# A minibinder against a Phenylobacterium ATPase

The target was an ATPase from Phenylobacterium, possibly a single domain of it.

Target sequence: MKVLGIAVALLAAGTAHAEVADKDAAGFQIRHVVAIDAPPAKVRAATLDIGRWWNSSHTYSGDAKNLSIDAAGCFCEKLPDGFVRHMSIVYSAPDALRMAGGLGPLATTGAGGHLGLQFDKTADPNKTQLTLTYDVGGYAKGGLAQTWAGPVDGVLGEQVARLKAYVETGKPQ

Starting binder sequence: MEERFKEILEELEKVDNEEELEEITQKFGEFFIRELLKAKGNDEEDDKINDWHEEFSEKAEKKLKKIEEREKKQ

All structures and binding outcomes described here came from computational prediction, not from measurement.

## The binder's helices and the target's N-terminal stretch

The first design made the change L21D in the binder's second helix, where the leucine had no consistent contact with the target. Computed binding was essentially unchanged, and the starting design remained the running best. The aspartate found no partner either, although the binder settled somewhat differently. With neither side chain engaged, exchanging a hydrocarbon for a charge probably had little to disturb.

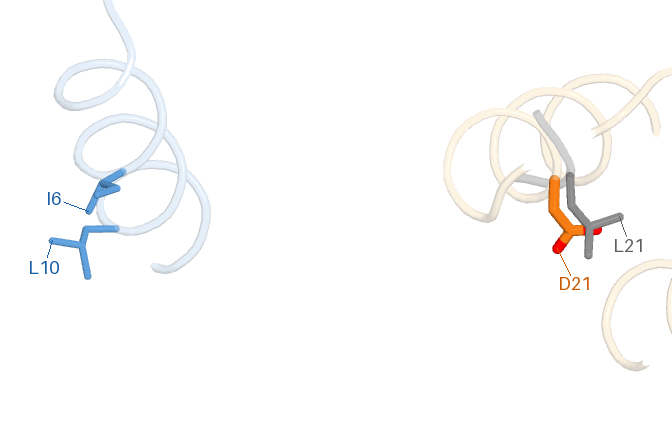
The binder's L21D change near target I6 and L10, with the old side chain in gray, the new one in orange and target residues in blue. These views use one predicted model apiece and draw its polar contacts as dashes; some don't hold up in repeat predictions, and the text doesn't count them.

The next design combined E22Q/K40S. Binder E22, in the second helix, had grazed target L10, L11 and G14, while K40, in the loop after that helix, had rested against target Y60. The modelled interaction got weaker, and the pair was dropped. Q22 lay against target A13 and G14 and hydrogen-bonded to the G14 backbone, but S40 only brushed Y60. A serine is too short to cover an aromatic ring as a lysine can, which may have outweighed the new bond, though neither change was tested alone.

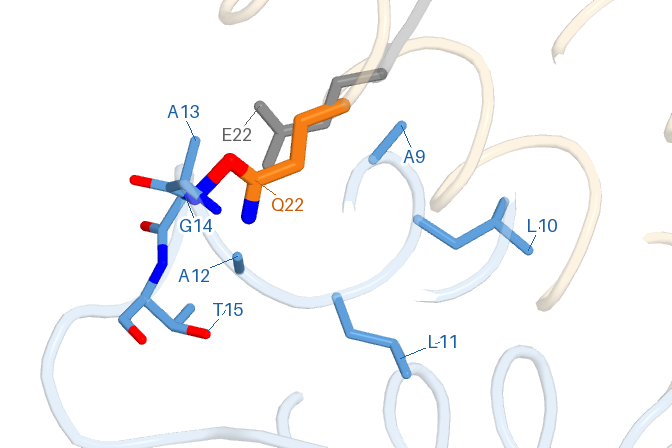
The binder's E22Q change beside target residues A9 to T15, including A13 and G14.

E13S altered a glutamate in the binder's first helix that made no lasting contact with the target. It was predicted to be tolerated, without displacing the running best. The serine also stayed clear of the target, so the lost charge apparently had no part in recognition.

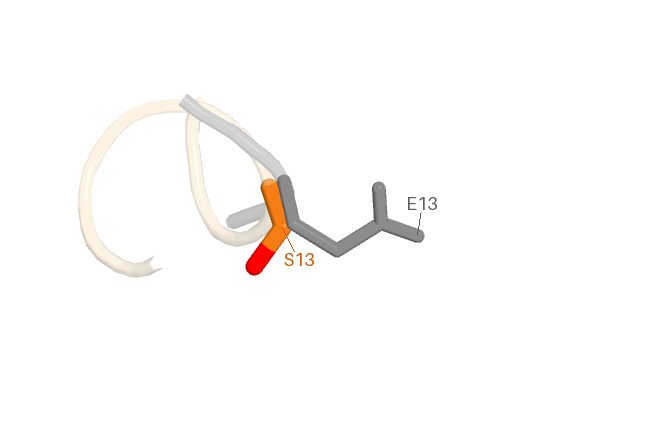
The binder's E13S change, with no target residue close enough to be drawn.

In the binder's third helix, L64V shortened a leucine that had leaned on target I6. Computed binding held level, and the change was not kept. The valine no longer reached the target, while binder H53 picked up a contact with target L4. Either the I6 contact was worth little or the new one made up for it.

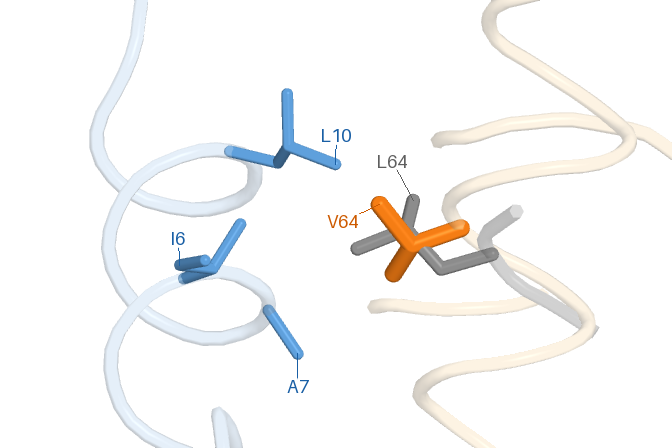
The binder's L64V change near target I6, A7 and L10.

## The surface around target H58, Y60 and P105

L21Y/L37T paired two changes in the binder's second helix. L21 had been free of the target, whereas L37 had nestled against target H58, T59, Y60 and P105. The design was about as good a predicted binder as the starting one, which stayed in place. Y21 remained unengaged, and T37 retained only Y60 as the binder repositioned. The contacts did not explain why so much packing could be lost at no evident cost.

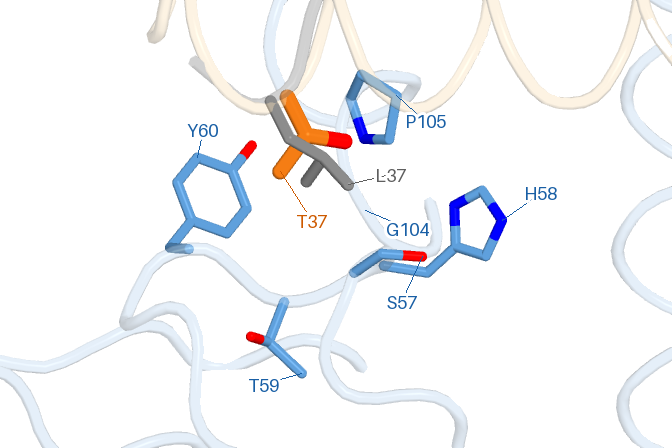
The binder's L37T change facing target S57, H58, T59, Y60, G104 and P105.

Another design introduced F32N/K40W. Binder F32, in the second helix, had sat against target T147 and P151, and K40 against target Y60. The pair was predicted to be severely damaging and was discarded. No reliable placement of the binder emerged, so the new contacts could not be read. Asparagine would have removed a broad nonpolar face from the target's proline, and a rigid tryptophan might have fitted poorly where a flexible lysine had lain. Either change, or both, could have been responsible.

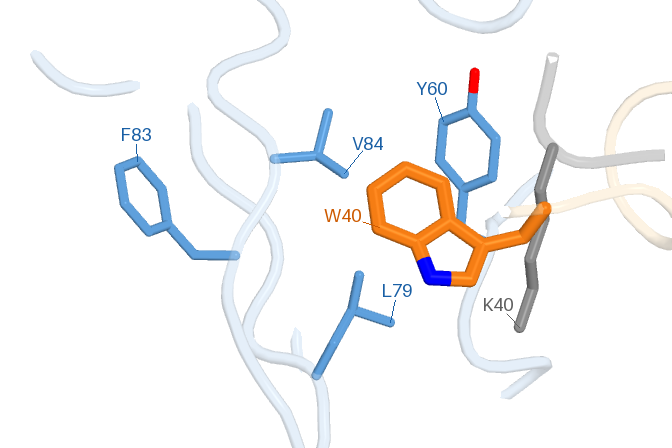
The binder's K40W change with target Y60, L79, F83 and V84.

E22A/L37H replaced the binder glutamate that skimmed target L10, L11 and G14, along with the leucine that met target H58, T59, Y60 and P105. Computed binding went down sharply, leaving the starting design as the running best. Again the binder's position was too uncertain to interpret. Because the small, polar threonine had been accepted at position 37, polarity alone was an unlikely cause. The histidine ring may have been the wrong shape, but a cost from losing E22 could not be excluded.

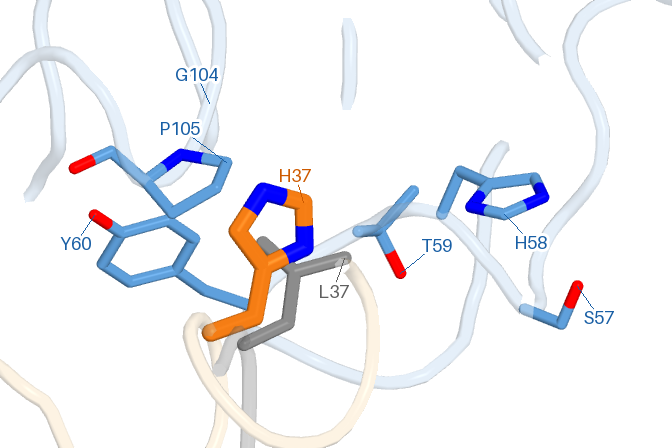
The binder's L37H change beside target H58, T59, Y60 and P105.

E30S came next, by itself. This glutamate in the binder's second helix had lain close to target E158, another negative charge. The change was predicted to boost binding, and the design became the running best. S30 formed a hydrogen bond with target H58, and the binder adjusted its seating. The small neutral side chain probably helped both by relieving charge repulsion and by offering a hydroxyl to the neighboring histidine.

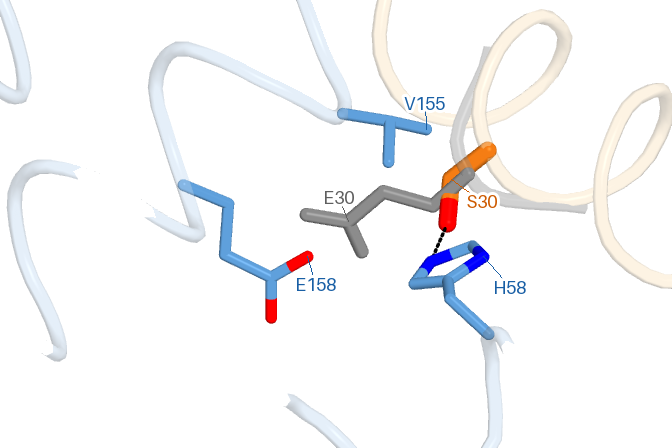
The binder's E30S change with target H58, V155 and E158.

With S30 in place, L21Y was tried alone. In this running best, binder L21 had come to rest against target I6. The modelled interaction got neither stronger nor weaker, so the leucine stayed. The tyrosine made no persistent contact, and the binder moved again. As with position 64, giving up I6 carried no evident penalty, suggesting that this contact was peripheral.

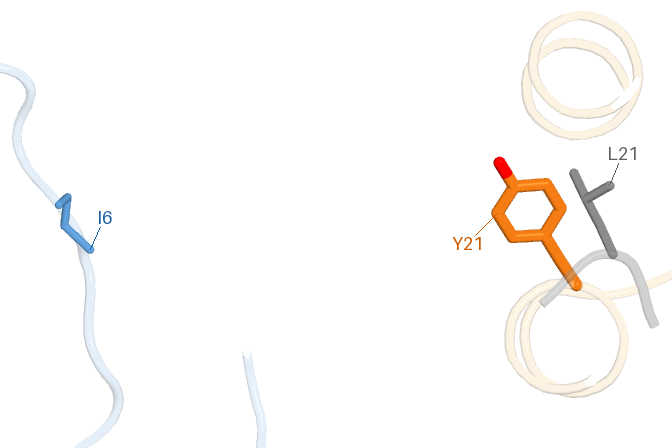
The binder's L21Y change near target I6.

L36M/K40R changed the end of the binder's second helix and the adjoining loop. L36 had pressed against target P105 and W148, and K40 by now only grazed target Y60. Computed binding went up, and both changes joined S30 in a new running best. In the slightly rearranged complex, M36 kept the leucine's partners, while R40 lay against Y60 and hydrogen-bonded to its backbone.

Arginine offers a long stem and a flat, hydrogen-bonding tip, well suited to a tyrosine in a loop. That fitted the earlier poorer predictions for designs with short serine or bulky tryptophan here. The flexible methionine might also have molded better to P105 and W148, however, and the gain could not be divided between the two changes.

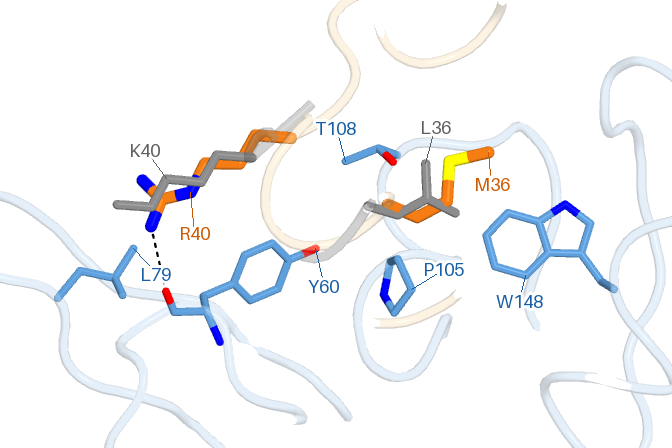
The binder's L36M/K40R changes with target Y60, L79, P105, T108 and W148.

## The target's T147–P151 helix and the K141 loop

G29F/F32H added one aromatic ring to the binder's second helix and exchanged another. G29 had made only glancing contact with target P151, while F32 had covered target T147, W148 and P151. The result was a poorer predicted binder than the running best and was set aside. F29 reached target L11, G150 and P151, and H32 kept W148 and P151 but lost T147. Both designs that made position 32 more polar had now fared worse, consistent with a preference for a hydrophobic ring. Each carried a second change, though, and here the added bulk at position 29 might have crowded the interface.

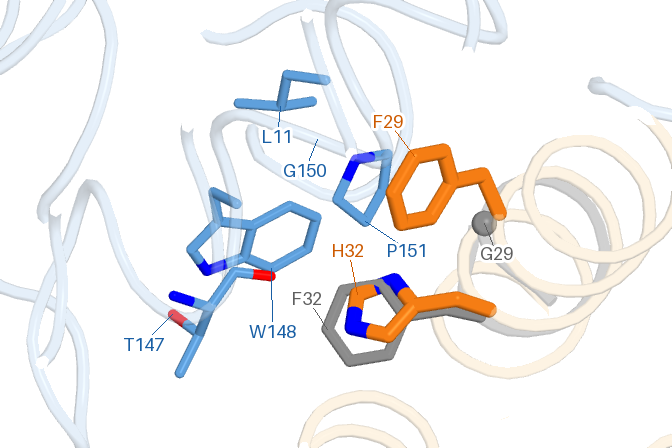
The binder's G29F/F32H changes with target L11, T147, W148, G150 and P151.

E54A removed a charge from the binder's third helix, at a position with no regular target partner. It left computed binding much as it was and was not adopted. The binder's placement varied, but the alanine stayed out of contact too, which probably explained the lack of effect.

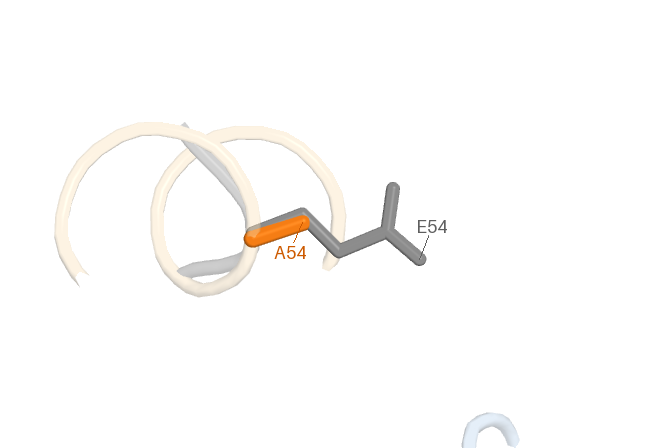
The binder's E54A change, with no target residue within drawing range.

I24V trimmed an isoleucine in the binder's second helix that did not engage the target. The change was predicted to be neutral, and the running best stood. Valine likewise made no contact, and as a similar branched hydrophobic residue it presumably filled much the same role within the binder.

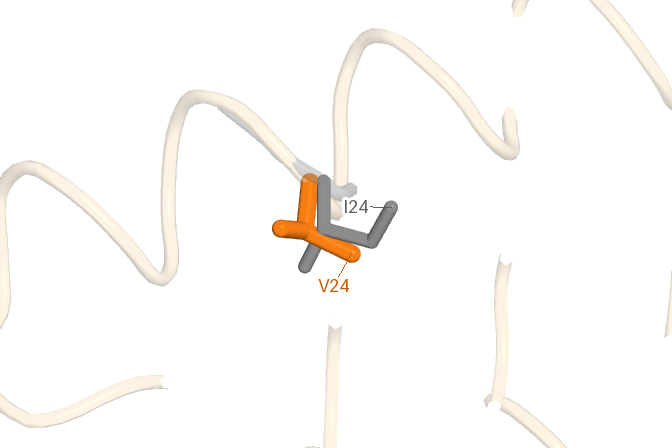
The binder's I24V change, with no target residue near enough to appear.

N50L replaced an asparagine in the binder's third helix that had lightly touched target K141 and T147. The modelled interaction got stronger, and L50 was carried forward with S30, M36 and R40. The leucine settled against target K141 and G142, and binder E58 gained a contact with target L4. Although lysine ends in a charge, most of its side chain is hydrocarbon, and a glycine leaves the adjacent backbone exposed. Leucine probably fitted this surface better than a polar amide that had scarcely engaged it.

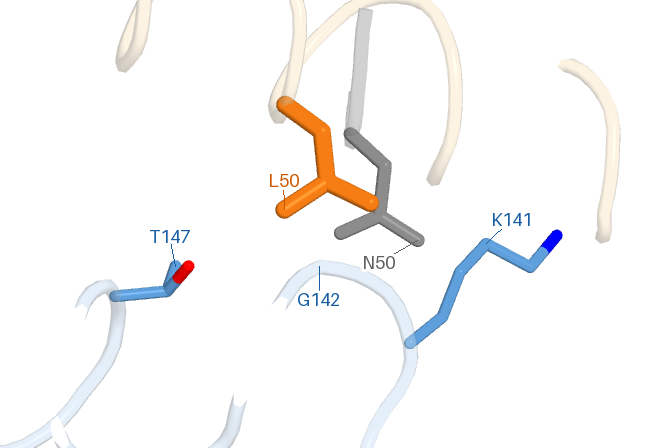
The binder's N50L change with target K141, G142 and T147.

## Contacts near target S57 and the N-terminus

R34A cut back an arginine in the binder's second helix that had lain along target S57 and H58. Predicted binding hardly moved, and the arginine was retained. The alanine only brushed those same residues. The long side chain had formed no salt bridge there, and its contact with the loop apparently added little.

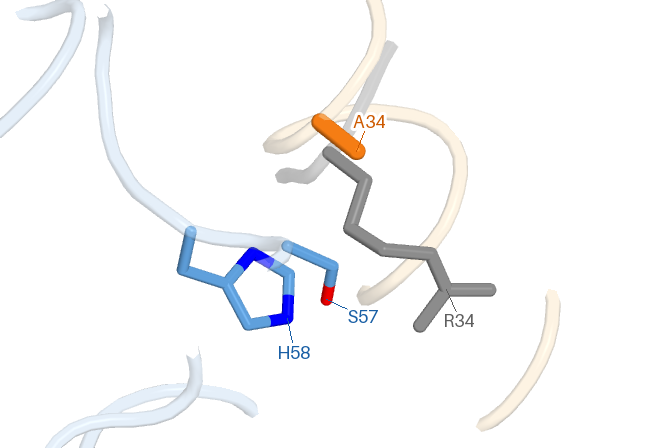
The binder's R34A change beside target S57 and H58.

E54A was then tried on the running best containing L50, in which binder E54 grazed target K2. It was again predicted to be tolerated, with no gain to carry forward. A54 made a faint contact with target L4 instead. Despite their opposite charges, the glutamate and lysine had probably been too loosely associated to matter.

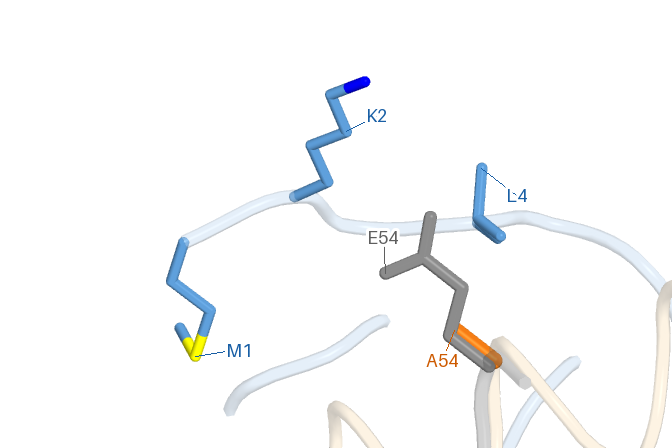
The binder's E54A change near target M1, K2 and L4.

T25A shortened a threonine in the binder's second helix that had rested on target L11. Computed binding stayed about the same, and the running best was kept. The alanine lost touch with the target, and binder E58 also let go of target L4. These losses suggested once more that individual contacts with the target's N-terminal stretch contributed little.

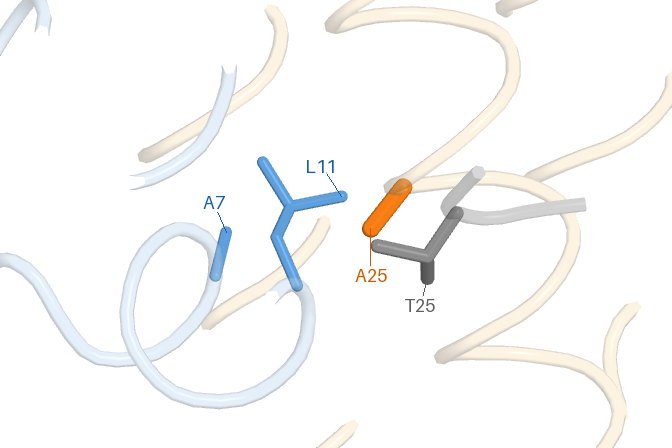
The binder's T25A change near target A7 and L11.

## The interface as a whole

The best design overall carried E30S/L36M/K40R/N50L. It was a far better predicted binder than the starting design, and its interface was modelled with confidence.

Final binder sequence: MEERFKEILEELEKVDNEEELEEITQKFGSFFIREMLKARGNDEEDDKILDWHEEFSEKAEKKLKKIEEREKKQ

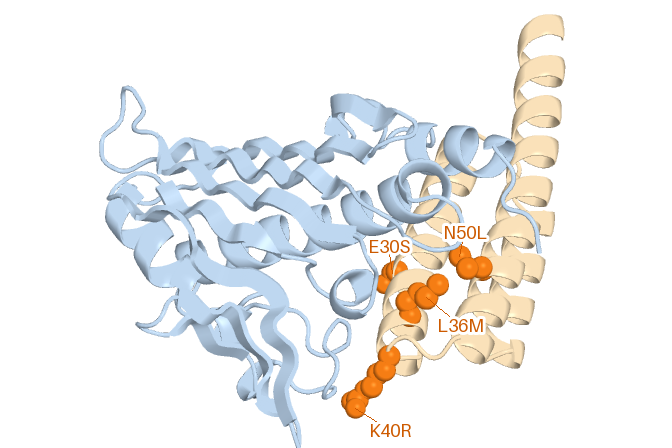
The whole final complex, with the target in pale blue, the binder in pale orange and the side chains that differ from the start as orange spheres.

The predictions favored a hydrophobic face on the binder's second helix. Binder F32 covered target T147, W148 and P151, I33 met target H58, P105, W148, P151 and V155, M36 lay on target P105 and W148, and L37 fitted against target H58 to Y60, G104 and P105. I33 was never varied, so its importance rested on its contacts alone.

Around that face, the predictions favored a small neutral hydrogen-bonding residue at binder position 30 for target H58, and a leucine at position 50 for target K141 and G142. A long, flexible hydrogen-bond donor at position 40 appeared to suit target Y60, although arginine was only tested together with M36. Binder D43 and D47 formed salt bridges with target K141, and binder H53 hydrogen-bonded to the backbone of target T147, but none of these was probed by a change.

Binder positions 13, 21, 24, 25, 34, 54 and 64 accepted the changes tried without a predicted gain. The clearest feature to avoid was a negative charge at position 30, next to target E158. On the less certain evidence of paired changes, the predictions also argued against polar residues at binder position 32, histidine at 37, and either a very short or a very bulky side chain at 40.